# Fitting a nanobody across a helix and a strand

How does one small binder satisfy an exposed aromatic ring, several charged side chains and a stretch of bare backbone all at once? That is the problem posed by our target, an HMA domain-containing protein from Bacteroidia, at a site where a helix lies beside a strand. Covering nonpolar surface is generally favorable, but each polar group that loses its water needs a new partner.

Here is the target: MKKIITLFAVIALSTGIGFAQKQQKKEKKQEVIEFTLNEEICQNCKRKIDNNIAFEKGVTGITYGKDGSTVQIRYRTDRTDPEKLQLAFEKVKLEVVEAKPIEQPAKKK

And here is the starting nanobody: QLQLVESGGGLVQAGGSMRLSCAASRNIINFSFGWHRQAPGKQRELVAKIDGTVPDVADSVKGRFTISRDNTKNTVYLQMNSLKVEDTAVYYCAAFSHLDRRTYWGQGTQVTVSS

Predicted complex (target, then binder):
Amino acid sequence: MKKIITLFAVIALSTGIGFAQKQQKKEKKQEVIEFTLNEEICQNCKRKIDNNIAFEKGVTGITYGKDGSTVQIRYRTDRTDPEKLQLAFEKVKLEVVEAKPIEQPAKKK
Amino acid sequence: QLQLVESGGGLVQAGGSMRLSCAASRNIINFSFGWHRQAPGKQRELVAKIDGTVPDVADSVKGRFTISRDNTKNTVYLQMNSLKVEDTAVYYCAAFSHLDRRTYWGQGTQVTVSS
Repeated sequence: MKKIITLFAVIALSTGIGFAQKQQKKEKKQEVIEFTLNEEICQNCKRKIDNNIAFEKGVTGITYGKDGSTVQIRYRTDRTDPEKLQLAFEKVKLEVVEAKPIEQPAKKK
Repeated sequence: QLQLVESGGGLVQAGGSMRLSCAASRNIINFSFGWHRQAPGKQRELVAKIDGTVPDVADSVKGRFTISRDNTKNTVYLQMNSLKVEDTAVYYCAAFSHLDRRTYWGQGTQVTVSS
């Protein structure tokens, strides 16, 4: 710790974590939640979701699963959470029966 | 990848009219649009939407507000008539891309209705 070599090694490790990000350069964290609905997602349901959930606070993207009953919602974690998103589905008469977080790779731009 | 700039807000007396514009930075053919508003202390609410050429408005503004789009000008409009003090809010334009499936928001324009 008092030696220059030890200080450089500690700074190098801490710099990789501590100095790579300032609050103004901090990326907005986004996550994906996968909802399973109680019925197959028909075109009318997709229209309801695209026109209502896409504009819900914190939502940044919507992708439908291939199995026909799932939808993935990309969202900002500082603006919303899966519980609020599930309530938004219920407001448009779409029942969520399962919610599963989807792992997303970390990335920087 | 889409920038939206709202304009046309300001101060208007109750019973008056105002037209908001949402200028997009590129072609809008593959986008759906919504106008939202947020009054102080309230949650943001959708007041009008347009999917392709099919408009729809919320019950609270039915018969008073009209949404339209001009694809040749890359612009979406909100015509607001018979304005009430309760219509006072920040109005936001939003677009959903049917290609990349992402939602884009403008920064908002203030509408203030005085009695």

The structures and binding outcomes we will discuss are computational estimates, and none has been measured. Residues are numbered sequentially along each chain, without an antibody scheme. Each mutant is made from, and compared with, the current lead, which at first is the starting nanobody.

## CDR3 and CDR2 against the helix and strand

We begin in CDR3 with A94F/F96S/R102G, a far poorer predicted binder. In the current lead, A94 rests on target F55, F96 covers target D50, A54 and F55, and R102 sits near the like-charged target R74. The mutant cannot be placed reliably. Losing one ring and crowding in another could both matter, but we cannot separate the edits.

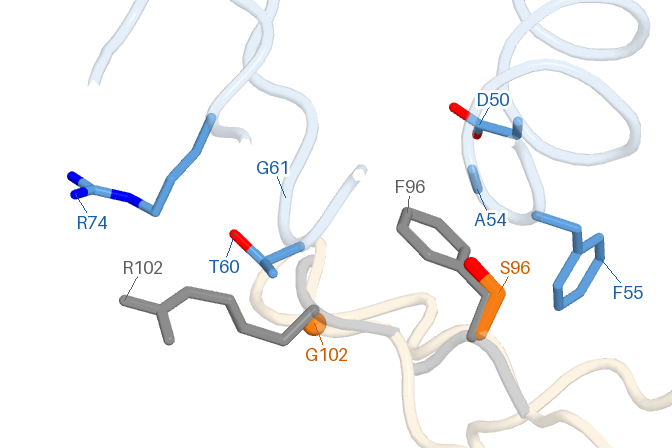
F96S/R102G on the current lead's pose, with old side chains in gray, new ones in orange, and target D50, A54, F55, T60, G61 and R74 in blue. Only one of the repeated predictions is pictured each time, with dashes for its possible hydrogen bonds; the description keeps to bonds found in a majority of the models.

With R102K, predicted affinity is about the same. Lysine no longer sits close to target R74 and only grazes target T60. Elsewhere, binder S32, D51 and H98 pick up contacts with target N51, R47 and D50, respectively, while binder T103 loses its packing on target A54. The reshuffle brings no clear benefit, so R102 stays.

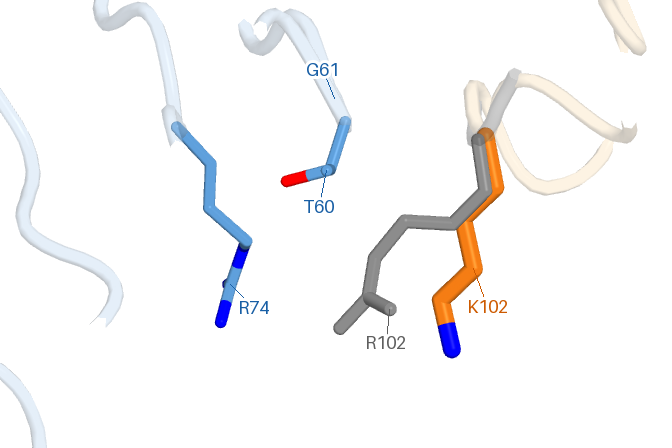
R102K beside target T60, G61 and R74.

In CDR2, D51S leaves predicted affinity essentially unchanged. The aspartate only brushes target R47 and N51, whereas serine hydrogen-bonds to N51. Binder H36 and K49 gain bonds to the target backbone, but binder T103 stops packing against target A54 and F55. Gains and losses may cancel, and we keep the current lead.

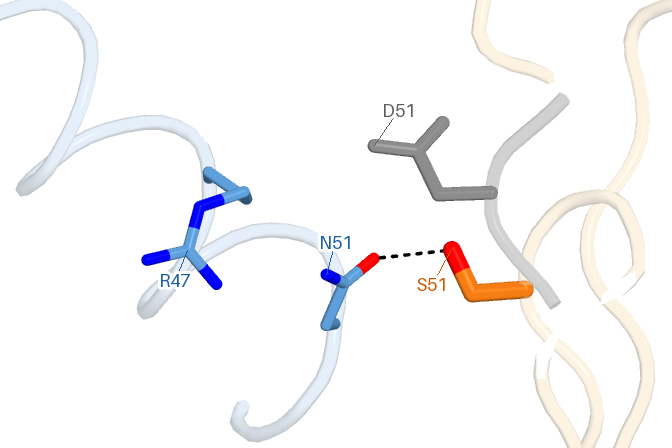
D51S facing target R47 and N51.

S32Y/R101Q/T103Y, spanning CDR1 and CDR3, is expected to hurt. Binder S32 starts with only glancing contacts, but the other two residues are busy. R101 forms a salt bridge with target D50, bonds to the backbone of target I62 and leans on target Y64. T103 bonds to the backbones of target A54 and T60, linking helix and strand. Disturbing either could explain the loss, though the mutant's pose is uncertain.

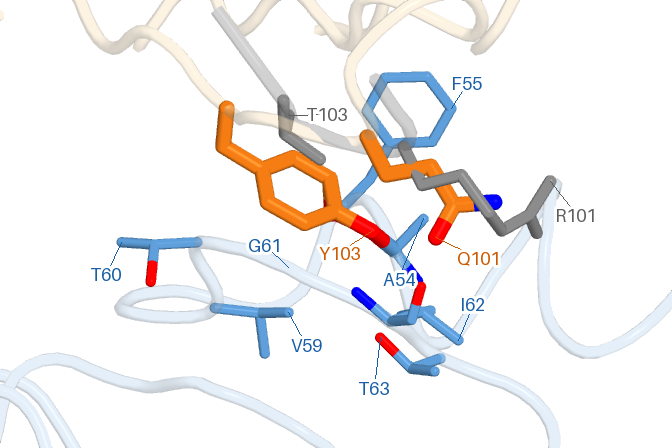
R101Q/T103Y among target A54, F55, V59, T60, G61, I62 and T63.

## The base and middle of CDR3

For S32W/A95Y/R101W, predicted affinity is far lower. Two small residues that skim target F55 become large aromatics, and the charge that pairs with target D50 disappears. No dependable pose emerges, so both crowding and the missing salt bridge remain suspects.

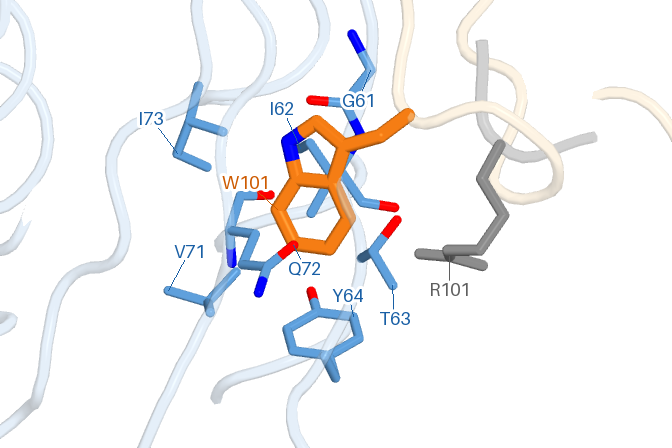
R101W laid onto the current lead's pose, with target G61, I62, T63, Y64, V71, Q72 and I73.

Next is A95M, and predicted affinity decreases. This alanine at the base of CDR3 hardly reaches target F55, and the mutant's placement is unresolved, so contacts explain little. Perhaps a longer side chain disturbs how the loop sits on the nanobody.

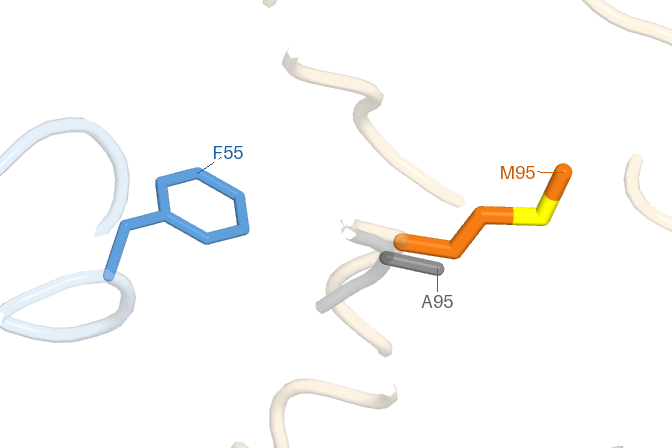
A95M on the current lead's pose, near target F55.

R101I is expected to hurt greatly. Arginine carries a positive charge to target D50 while its backbone pairs with target I62. Isoleucine has neither the charge nor the reach, which may be why no convincing complex is predicted.

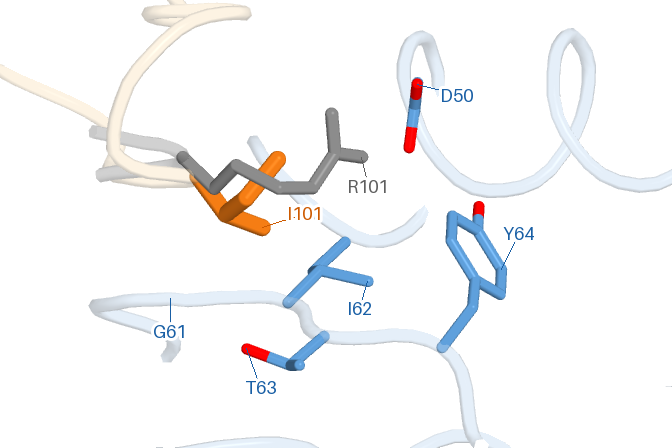
R101I overlaid on the current lead's pose, with target D50, G61, I62, T63 and Y64.

With R101V, predicted affinity decreases sharply. Valine is shorter still and offers nothing to the carboxylate of target D50. We have no trustworthy pose to inspect, but a compact hydrophobic group seems a poor substitute for this arginine.

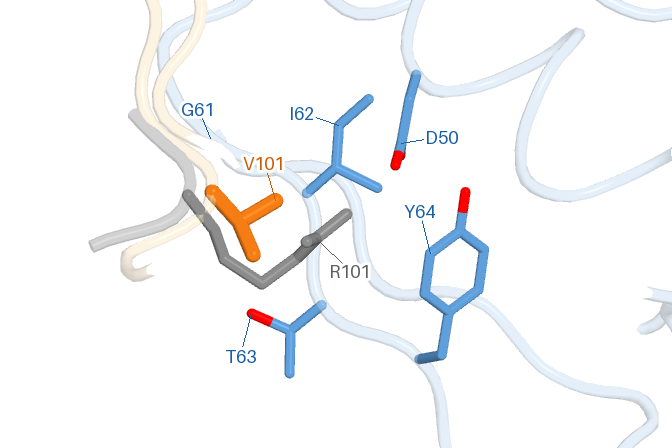
R101V on the current lead's pose, beside target D50, G61, I62, T63 and Y64.

D51V/V54T/R101Y is a poorer predicted binder. In CDR2, binder D51 has only faint contacts beforehand and binder V54 has no steady ones. Suspicion therefore falls on the loss of R101, although the new pose is unclear and the edits come together.

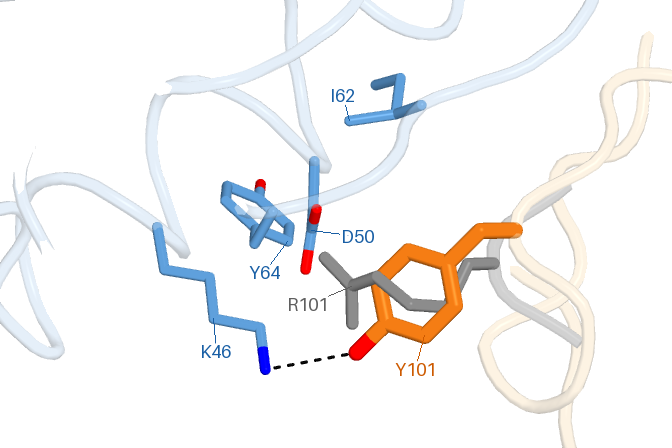
R101Y with target K46, D50, I62 and Y64.

For A95Y alone, predicted affinity is lower. The alanine's slight contact with target F55 gives way to an arrangement we cannot confidently describe. Since methionine and tyrosine both do worse, binder position 95 probably has little room to spare.

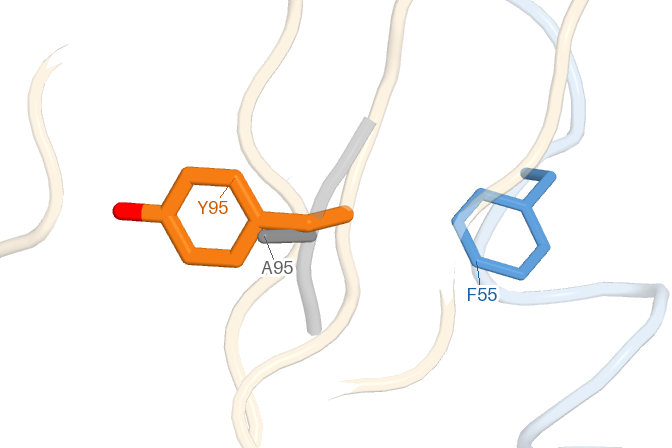
A95Y near target F55.

R101Y by itself is expected to hurt. Tyrosine cannot replace the salt bridge to target D50, and this edit is enough to cause a loss without the CDR2 changes. It costs less than isoleucine or valine, perhaps because of its polar hydroxyl, but there is no reliable pose to confirm that. The starting nanobody remains the current lead.

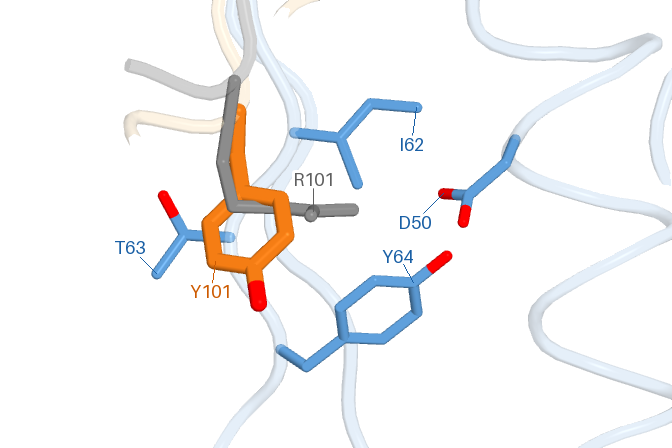
R101Y beside target D50, I62, T63 and Y64.

## Where CDR3 meets the strand

Now take T103V: predicted affinity increases greatly, and this mutant becomes the current lead. Valine has nearly the shape of threonine, with a methyl in place of the hydroxyl. It gives up the hydrogen bond to the backbone of target A54 and the contact with target F55. It still packs against A54, keeps its backbone bond to target T60, and now packs against T60 too.

Elsewhere, binder K49 bonds to the backbone of target N51 and binder H98 engages target D50, while binder W105 leaves target F55. A plausible reading is that this spot between helix and strand suits a small nonpolar group, even at the price of a hydrogen bond.

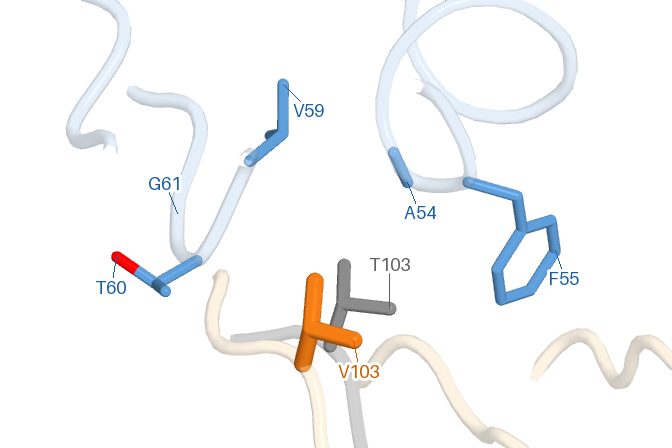
T103V among target A54, F55, V59, T60 and G61.

On that background, F96H/R101K/R102H is a much poorer predicted binder. In the current lead, F96 spans target D50, A54, F55 and I62, R101 holds its salt bridge, and R102 lies against target R74. The edits look mild, yet histidine is more polar than phenylalanine, and lysine lacks arginine's broad hydrogen-bonding head. With three edits and no settled pose, we cannot assign the blame.

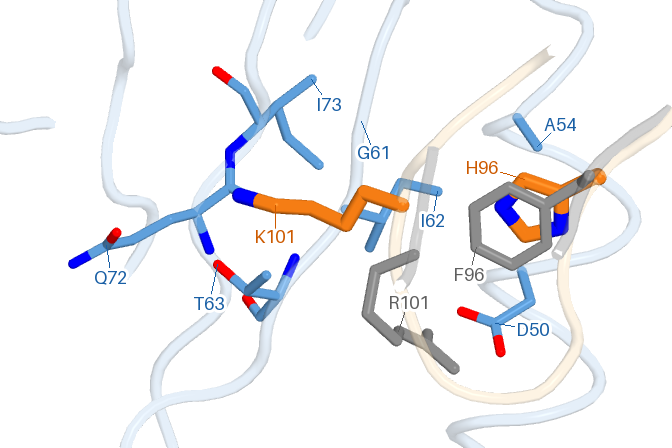
F96H/R101K on the current lead's pose, with target D50, A54, G61, I62, T63, Q72 and I73.

## Around the helix's phenylalanine and aspartate

D51T/V57Y/A94L is expected to help, and all three edits carry forward. In the T103V background, binder D51 forms a salt bridge with target R47 and a hydrogen bond with target N51. Threonine gives up both, packing against N51 and target F55. Leucine at binder position 94 offers that same ring more nonpolar surface, while binder position 57 has no steady contact before or after.

Around them, binder S32 gains packing on target F55 as H36 and F96 lose theirs. Binder H36 now bonds to that residue's backbone, binder Q43 bonds to target K57, and binder H98 loses its bond to target D50. Better enclosure of the ring may explain the gain, but no single edit can claim it.

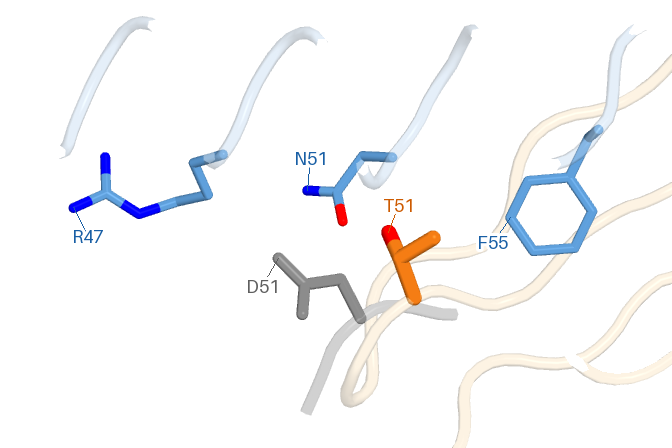
D51T with target R47, N51 and F55.

With R101W, predicted affinity is much lower. The arginine it replaces still ties target D50 to the backbone of target I62, and the mutant has no well-defined pose. Even a large ring apparently cannot make up for that charged link.

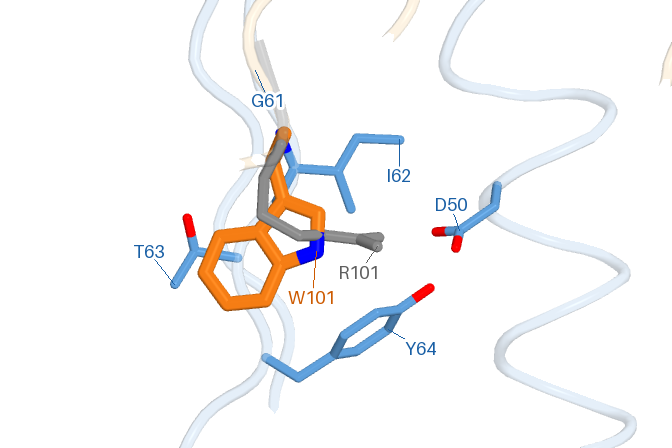
R101W set on the current lead's pose, near target D50, G61, I62, T63 and Y64.

L94M is a better predicted binder and becomes the current lead. Both side chains lie against target F55, but unbranched, flexible methionine may fit the ring more comfortably. Binder H98 and R102 gain packing on target D50 and R74, respectively, while binder H36 loses its bond to the target backbone.

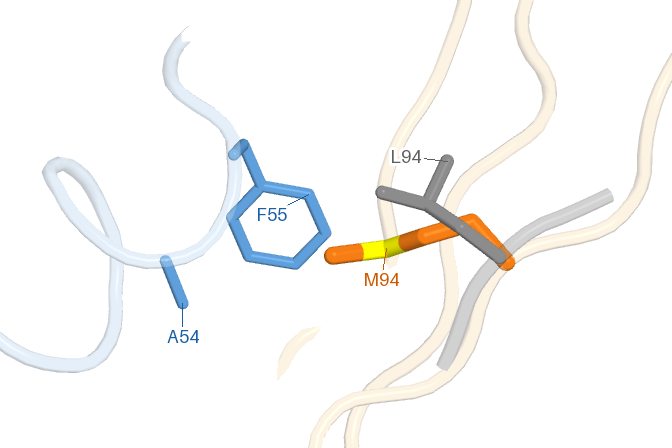
L94M beside target A54 and F55.

When we make F96Y, predicted affinity decreases. The ring still covers target D50, A54 and I62, and its new hydroxyl even bonds to D50. However, binder R101 trades a hydrogen bond to the backbone of target I62 for packing, and binder H98 and R102 lose the contacts they just gained. The added bond seems to come at its neighbors' expense, so phenylalanine stays.

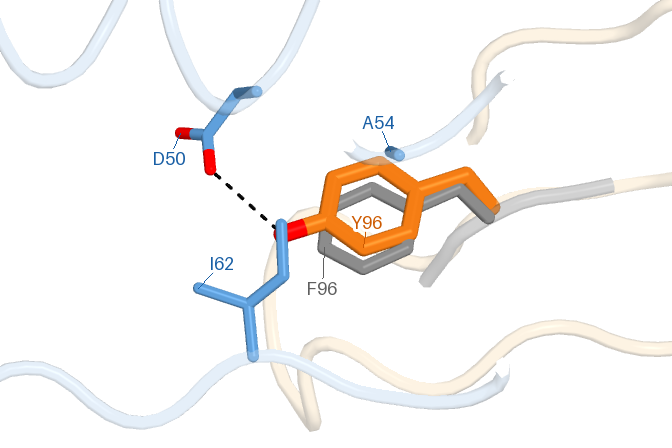
F96Y against target D50, A54 and I62.

S32G/M94V/V103I is expected to hurt badly. Binder S32 and M94, which both touch target F55, shrink, while binder V103 grows where it meets target T60. This might uncover the ring and crowd the strand, but the pose is doubtful and none of these edits is tested alone.

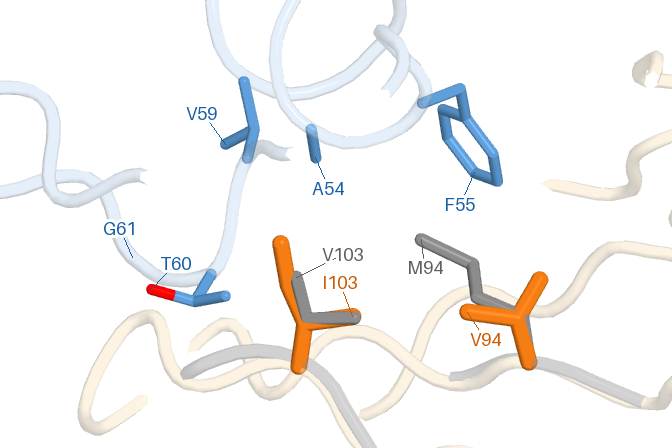
M94V/V103I on the current lead's pose, with target A54, F55, V59, T60 and G61.

## The whole interface

The best design overall carries D51T/V57Y/A94M/T103V, and its predicted affinity is far higher than that of the starting nanobody.

Its sequence is: QLQLVESGGGLVQAGGSMRLSCAASRNIINFSFGWHRQAPGKQRELVAKITGTVPDYADSVKGRFTISRDNTKNTVYLQMNSLKVEDTAVYYCMAFSHLDRRVYWGQGTQVTVSS

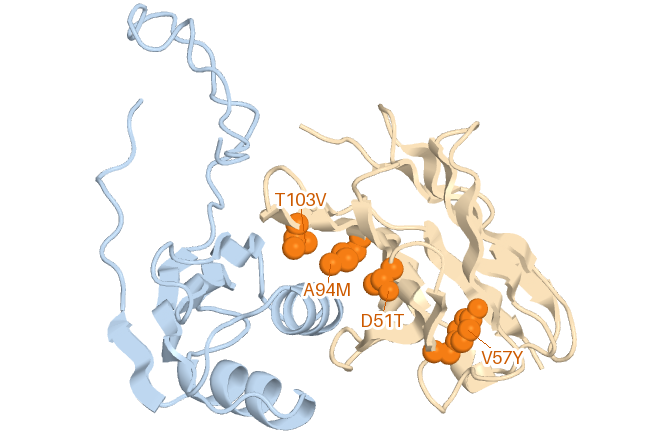
The final complex, with the target in pale blue, the binder in pale orange and side chains that differ from the start as orange spheres.

So what does this target want? The predictions favor surrounding target F55, here with binder S32, L46, K49, T51 and M94, and they prefer methionine to leucine at position 94. Polar contacts complete that side: binder K49 bonds to target N51 and N52, and binder Q43 to target K57. Binder T51 and Y57 arrive in a group, so their individual value is unknown.

Along the strand, the predictions favor backbone pairing from binder positions 101 and 103 to target I62 and T60. Position 101 calls for arginine, which also reaches target D50, and position 103 for a small, nonpolar valine. Phenylalanine at binder position 96 bridges helix and strand.

They argue against replacing binder R101 with aliphatic or aromatic residues, putting bulk at position 95, or placing a hydroxyl at 96 or 103. At those last two positions, the nonpolar side chain gives the better predicted binder even though its polar counterpart makes an extra hydrogen bond.